# Nanobody design against a Pseudonocardia DUF4232 domain-containing protein

Target, possibly a single domain of the protein: MRARDGMAGPAGWMITVLCTAALTGCGLPTPAPPPAAARPDASAGQSGSAEPSAPPAGVQRCHTNQLSARLGPRTGTGGGQSWMPLAYTNTSAQTCLLRGVPGVDLHGPNDPNGPVYSLRRQRTGQQDVVLSPGSSGSARLVVRSDTEGSVGSGGSTNWLPTQLVTIPPDETSPLTVAWPTKLTVSRQDEATHPGSWVESVTPG

Starting nanobody (VHH, 116 residues): EVKLVESGGGLVQPGGSLRLSCAASGSISIFFQMGWYRQTPGKQRDLVADILSNGSTIYGDSVKGRFTISRDNTKNTVYLQMNSLKPEDTAVYYCYGNLRASRDYWGQGTQVTVSS

Modelled complex:
Amino acid sequence: MRARDGMAGPAGWMITVLCTAALTGCGLPTPAPPPAAARPDASAGQSGSAEPSAPPAGVQRCHTNQLSARLGPRTGTGGGQSWMPLAYTNTSAQTCLLRGVPGVDLHGPNDPNGPVYSLRRQRTGQQDVVLSPGSSGSARLVVRSDTEGSVGSGGSTNWLPTQLVTIPPDETSPLTVAWPTKLTVSRQDEATHPGSWVESVTPG
Amino acid sequence: EVKLVESGGGLVQPGGSLRLSCAASGSISIFFQMGWYRQTPGKQRDLVADILSNGSTIYGDSVKGRFTISRDNTKNTVYLQMNSLKPEDTAVYYCYGNLRASRDYWGQGTQVTVSS
Repeated sequence: MRARDGMAGPAGWMITVLCTAALTGCGLPTPAPPPAAARPDASAGQSGSAEPSAPPAGVQRCHTNQLSARLGPRTGTGGGQSWMPLAYTNTSAQTCLLRGVPGVDLHGPNDPNGPVYSLRRQRTGQQDVVLSPGSSGSARLVVRSDTEGSVGSGGSTNWLPTQLVTIPPDETSPLTVAWPTKLTVSRQDEATHPGSWVESVTPG
Repeated sequence: EVKLVESGGGLVQPGGSLRLSCAASGSISIFFQMGWYRQTPGKQRDLVADILSNGSTIYGDSVKGRFTISRDNTKNTVYLQMNSLKPEDTAVYYCYGNLRASRDYWGQGTQVTVSS
């Protein structure tokens, strides 16, 4: 009745373990899955780990060269603010894992704050997004555009980025995405509550 | 090699205070964003507080008014003053940070325990 061996249910990738016969020579030909690579440590001041959960056994983190990026449809939320999915597609033949918050820099024309605007990373939970070949996960990208009468940091107005440069989670190499041709971004480099940020990746 | 090193955790009674510190060693660049997350067993890390190099802050709802985040950019160091501590604040507290155009960096964590 303990169906470790015959599972095809909701945990469909779980391998049925044939090892319950302790008194016979029926052993597992494969080792047990590795233990979780990261777990909370009550005394973690000495041996803490990066993230609380481990990826599925044998699934490596997605690297930049396995991904392509695009912006999805924009949804307005009022007050000059909107959001778009920043979608990453696994273009490789290998299943890989996305987890965390990507880096996002907007590049555009010269501005009193310079030609690059870096967005705050706003972690909205942590979800392991397992990408089979061709599938996608996305981060919510929140953007504040200029509104009538608003003035950004250093007197910036009507700043129109031309490119989004993104660093996938835990990567160092970027992907570049064309920015929508008419979407201004308020420069809030000195603001106490900037209205543009990028969130944690989720499925889809 | 960039590392984030936490200090200041420990055991405290309800209503007490602690001050956490986290220093970025090995980086000449000022971190763009630094912050504190906490985690209890079996749960994901939750935002405690976050601060940009320009001083802009975000607080988790459960700590607003009790915790204060601050930073010293000349030392690449972030602080968390925790007042009016409650048993619900018991967790491992992780420092995090990022540079512009970089991956996230995480500390090893420091235990905070609030119990009578």

The site centred on three target arginines, R120, R121 and R123. The nanobody's CDR2 surrounded R120 with a salt bridge from D50, hydrogen bonds from S56 and packing from L52 and I58. In CDR3, D104 formed salt bridges with target R121 and R123, while N98 lay against R121. F32 in CDR1 covered target S118, L119 and R120, and framework residues Y37 and W106 rested on target R123.

All structures and binding outcomes described here were computed, not measured.

## Step 1: I58L, N98E, D104E

Together, I58L, N98E and D104E gave a large predicted loss against the starting design. No reliable pose emerged to replace the original contacts with the target's three arginines. Glutamate keeps the charge at binder position 104 but reaches farther, which may have disturbed the salt bridges, although the mutations were not separated here.

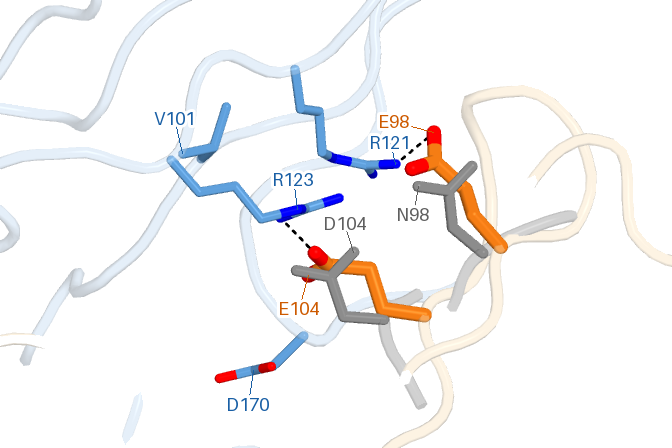
D104E and N98E, with old side chains in gray, new ones in orange, and target V101, R121, R123 and D170 in blue. Throughout, dashed lines are the polar contacts of just the one model drawn; the text follows the consensus of the predictions, so the two can differ.

## Step 2: I58Q, Y96W, N98Y

The variant carrying I58Q, Y96W and N98Y greatly underperformed the starting design in silico. In a shifted pose, binder Q58, Y98 and Y37 gained hydrogen bonds to target Q122, R121 and R123, respectively. Binder W96 settled against R123, while W106 lost its packing there. The larger aromatic side chains may have displaced a better arrangement, despite the added hydrogen bonds.

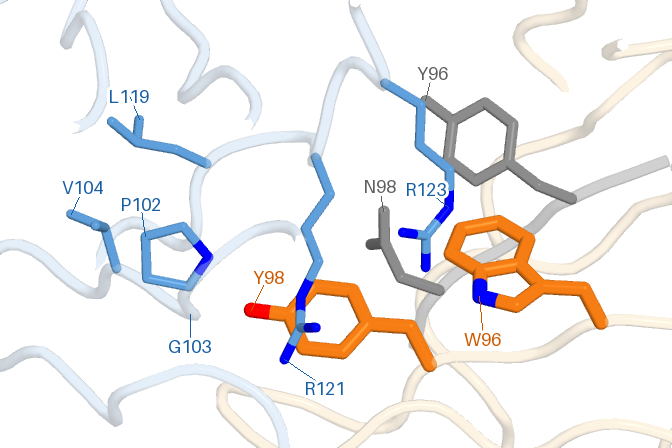
N98Y and Y96W near target L119, R121 and R123.

## Step 3: I58L

I58L alone produced a predicted gain and became the running best. Leucine kept isoleucine's contact with target R120 and also reached Q122, while the pose shifted and binder R45 stopped packing against target E51. Leucine branches farther from the backbone, which probably fitted it better to the aliphatic parts of R120 and Q122.

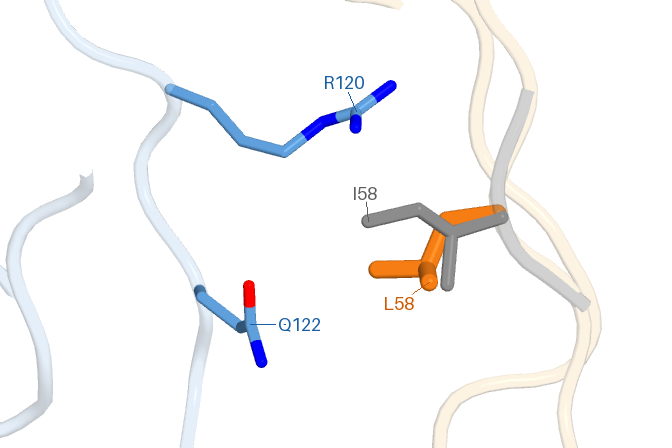
I58L beside target R120 and Q122, with the old binder laid onto the new pose.

## Step 4: S27V, I51L, D104L

With S27V, I51L and D104L added, the nanobody was predicted to bind far worse than the running best, and it could not be placed with confidence. Binder S27 and I51 had made little or no contact, whereas D104 had paired with target R121 and R123. Leucine cannot form those salt bridges, making D104L the likeliest cause, though it was not tested alone.

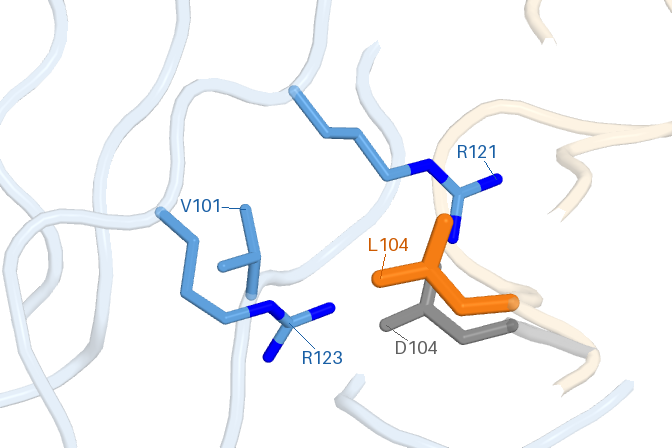
D104L overlaid on the earlier pose, near target V101, R121 and R123.

## Step 5: N98H

On its own, N98H caused a large predicted loss. The asparagine had rested against target R121, and the histidine variant had no dependable pose. A bulkier ring may have been hard to accommodate with the rest of CDR3 as it stood.

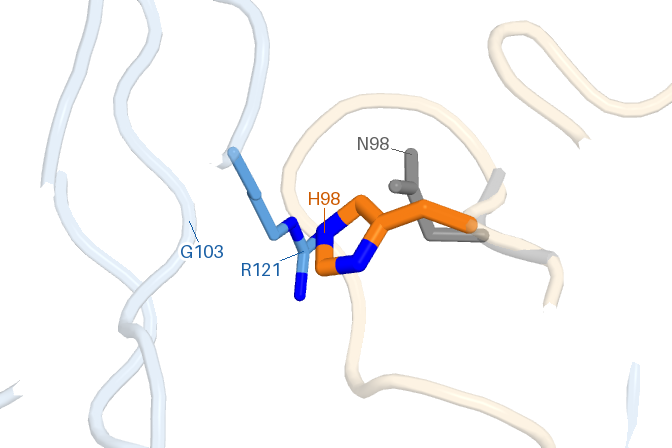
N98H overlaid on the earlier pose, beside target G103 and R121.

## Step 6: S27A, S29D, R103S

Combining S27A, S29D and R103S left a design that underperformed the running best by a wide margin in silico. Its binding pose was uncertain. Of the three original residues, only R103 had a steady contact, against target D170. Removing a long, positive side chain beside an acidic loop plausibly hurt, but the CDR1 mutations could have contributed.

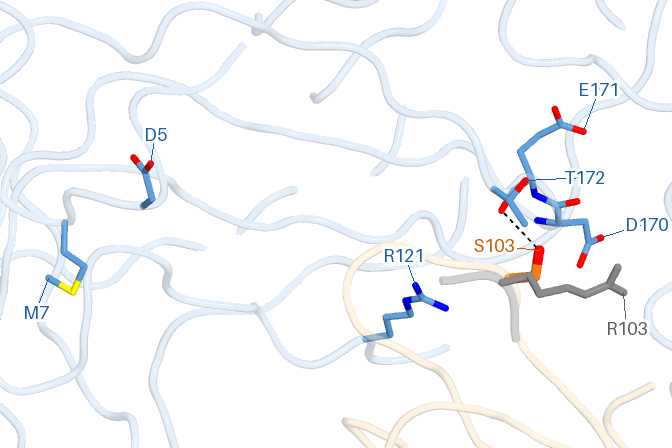
R103S near target D170, E171 and T172.

## Step 7: L58Y

The L58Y variant was predicted to bind much worse. Leucine's packing against target R120 and Q122 gave way to a complex that could not be modelled reliably. Tyrosine's large, rigid ring probably did not fit where the compact aliphatic side chain had.

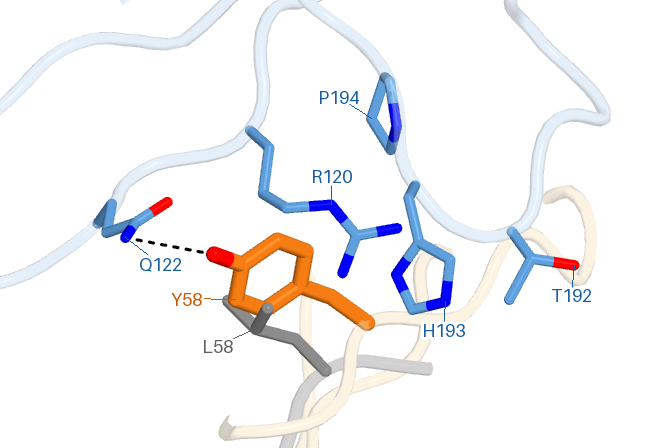
L58Y near target R120, Q122 and H193.

## Step 8: D50N, I51V, D104T

A large predicted loss followed D50N, I51V and D104T. The salt bridges from binder D50 and D104 to the target's arginines disappeared, and the nanobody adopted a different pose. Its N50 lay against target P115, its T104 grazed target N113, and its V51 had no stable contact. Neutralizing both acids likely removed the charges that had oriented the binder.

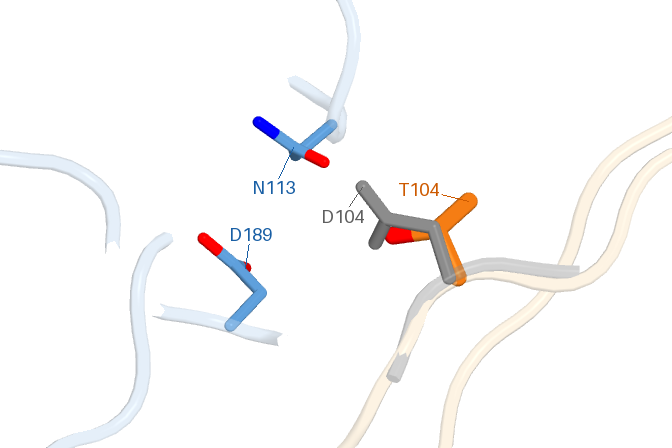
D104T near target N113 and D189, with the old binder laid onto the new pose.

## Step 9: R103Y

R103Y sharply underperformed the running best in silico and yielded no trustworthy pose. Arginine had lain against target D170, next to E171. Tyrosine is also large but is neutral and stiffer, suggesting that this acidic loop favored charge or flexibility over bulk alone.

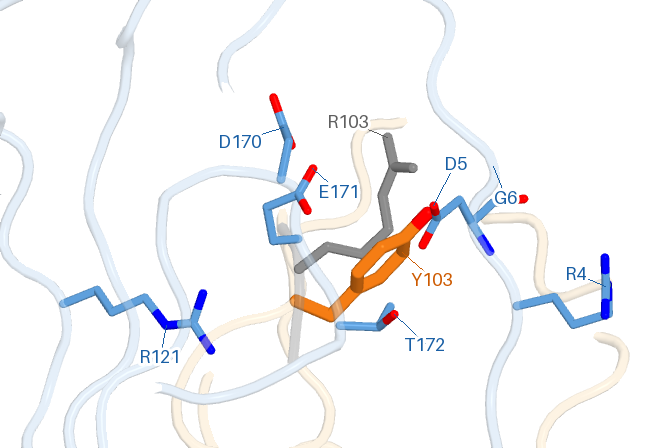
R103Y overlaid on the earlier pose, near target D170, E171 and T172.

## Step 10: F32H

F32H led to a large predicted loss. In the running best, phenylalanine had covered target S118 and L119, but with histidine no convincing complex formed. The smaller, more polar ring was presumably a poor substitute for hydrophobic packing on this strand.

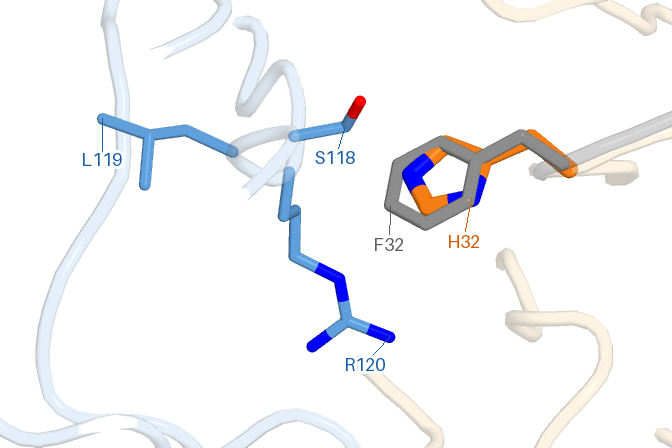
F32H beside target S118, L119 and R120.

## Step 11: L58S, N98D, R103S

After L58S, N98D and R103S, the nanobody was predicted to bind far worse, with no well-defined pose. The serines shortened side chains that had reached target R120 and Q122 from position 58 and target D170 from position 103. Any attraction between the new aspartate and target R121 evidently did not rescue the combination.

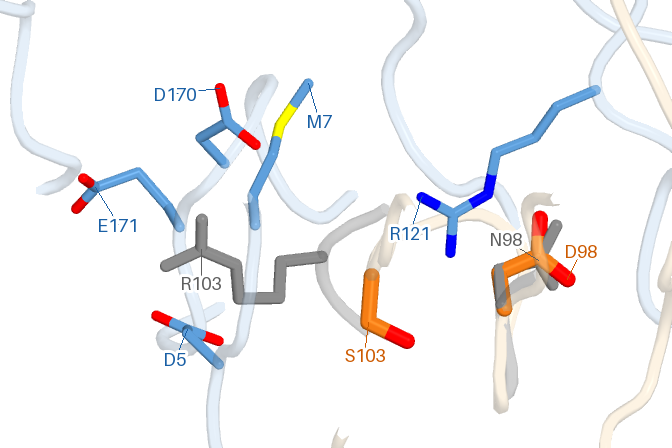
R103S and N98D overlaid on the earlier pose, near target R121, D170 and E171.

## Step 12: Y105I

The single mutation Y105I brought a large predicted loss and left the pose unresolved. Binder Y105 had no steady contact with the target, so the contacts do not explain this result. One possibility is that it supported the shape of CDR3 next to D104.

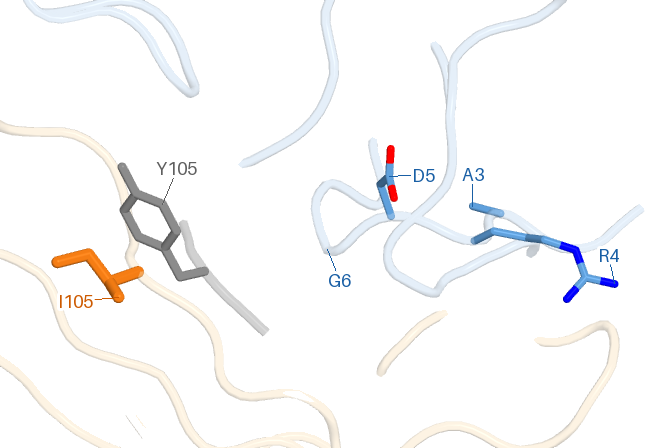
Y105I with target A3, R4, D5 and G6.

## Step 13: L52D

In silico, L52D heavily underperformed the running best. Aspartate kept the packing against target R120 and added a salt bridge to it, and in the shifted pose binder N98 gained a hydrogen bond to target R121. These contacts alone would not suggest a loss. With binder D50 already paired to R120, burying a second acid may have cost more than the new bridge returned.

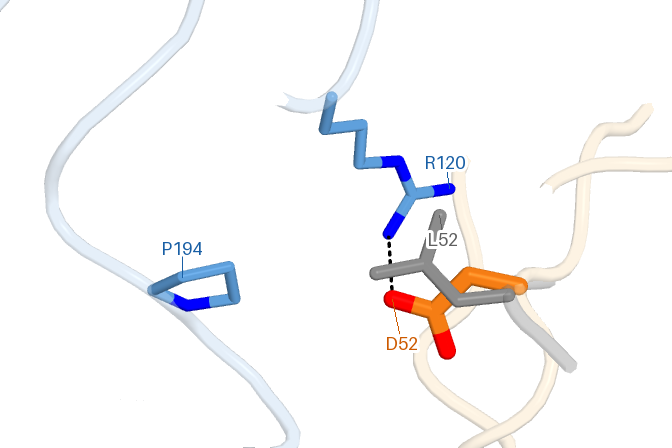
L52D beside target R120 and P194.

## Step 14: F32P

With F32P, predicted binding was much worse, and no credible pose was found. Proline removed the aromatic ring that had rested on target S118 and L119. It also restricts the backbone, so it may have distorted CDR1.

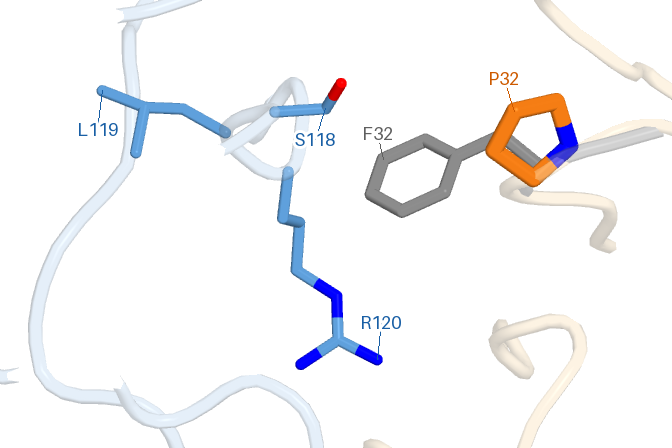
F32P overlaid on the earlier pose, beside target S118, L119 and R120.

## Step 15: N54S, N98H, A101L

The combination of N54S, N98H and A101L outperformed the running best in silico, and all three were carried forward with I58L. Binder A101 had only brushed the target. In the shifted pose, L101 packed against target G103, V104, D105, V165 and I167, a mostly nonpolar patch of strands well suited to leucine. Binder H98 stayed against target R121 and added a hydrogen bond to it, while S54 lacked the hydrogen bond that N54 had made to the backbone of target D189.

The leucine packing is an attractive explanation, but no variant isolated it. N98H had been a large predicted loss alone in step 5, so its result depended on the mutations that accompanied it.

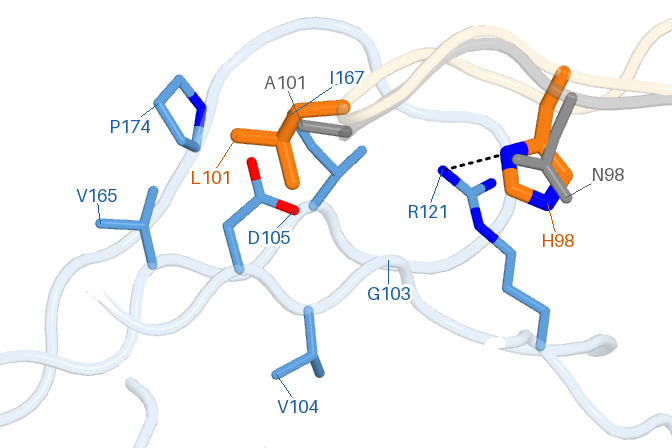
A101L and N98H near target G103, V104, D105, R121, V165 and I167.

## Step 16: F32Y, D50E, T57V

Against the new running best, F32Y, D50E and T57V gave a large predicted loss. Binder Y32 gained a hydrogen bond to the backbone of target S118 but no longer covered L119. Binder E50 kept the salt bridge to target R120, and position 57 remained peripheral. As the pose shifted, binder S56 lost its hydrogen bonds to R120, and L58 came away from target Q122. The longer acid may have disturbed CDR2's fit, though the other mutations could share responsibility.

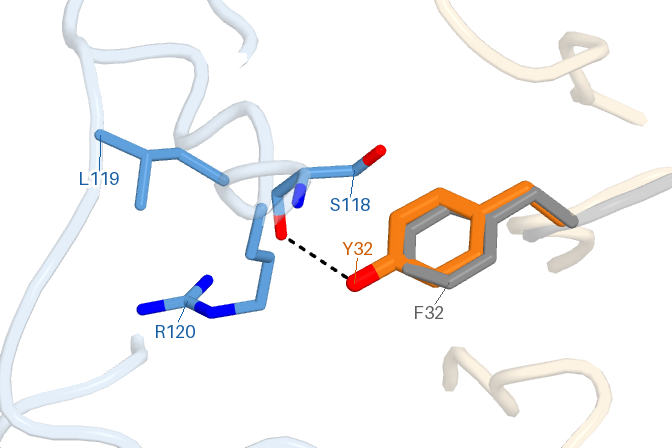
F32Y beside target S118, L119 and R120, with the old binder laid onto the new pose.

## Step 17: Q33W, I51K, D104H

A design with Q33W, I51K and D104H was predicted to bind far worse than the running best and had no reliable pose. Binder Q33 had packed against target R120 and hydrogen-bonded to the backbone of R121, a role that bulky tryptophan might not fill. The other mutations added a positive charge and removed the acid paired with target R121 and R123, both plausibly unfavorable at this basic site.

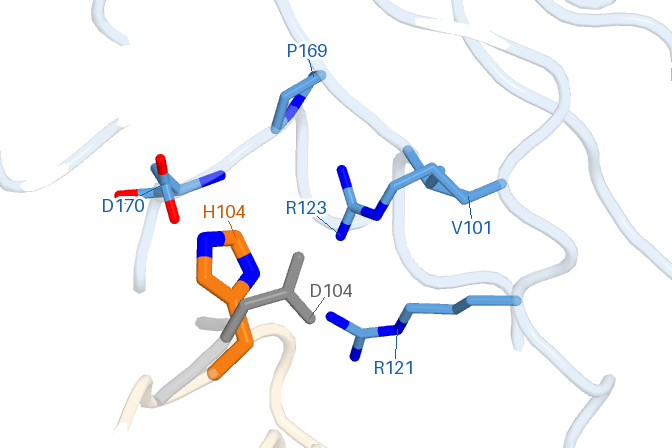
D104H overlaid on the earlier pose, near target R121, R123 and D170.

## The best design

The overall best carried N54S, I58L, N98H and A101L and was predicted to bind far better than the starting nanobody, with a confidently modelled interface.

Final sequence: EVKLVESGGGLVQPGGSLRLSCAASGSISIFFQMGWYRQTPGKQRDLVADILSSGSTLYGDSVKGRFTISRDNTKNTVYLQMNSLKPEDTAVYYCYGHLRLSRDYWGQGTQVTVSS

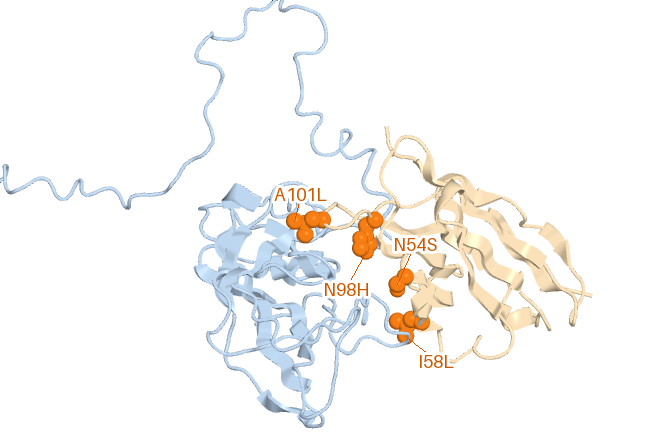
The whole final complex, with the target in pale blue, the binder in pale orange and side chains that differ from the start as orange spheres.

## What this target wants from a binder

The predictions favored short acidic side chains facing the target's arginines: binder D50 for R120, and binder D104 for R121 and R123. Every variant that replaced either was a large predicted loss, even with glutamate, although all carried other mutations too. Binder S56 supplied hydrogen bonds to target R120, and binder Q33, H98 and S102 did so to target R121.

Around this charged core, the predictions favored closely fitting hydrophobic residues: binder F32 on target S118 and L119, binder L52 and L58 along target R120, and, as part of a combination, binder L101 on the patch around target V165 and I167. They also favored keeping binder R103 beside target D170, and binder Y105 despite its lack of steady contact.

The predictions argued against histidine or proline at binder position 32, aspartate at 52, tyrosine at 58 or 103, and N98H without its partner mutations. An extra hydrogen bond or salt bridge did not guarantee a predicted gain, and both improving steps included a leucine that extended packing while the existing salt bridges stayed intact.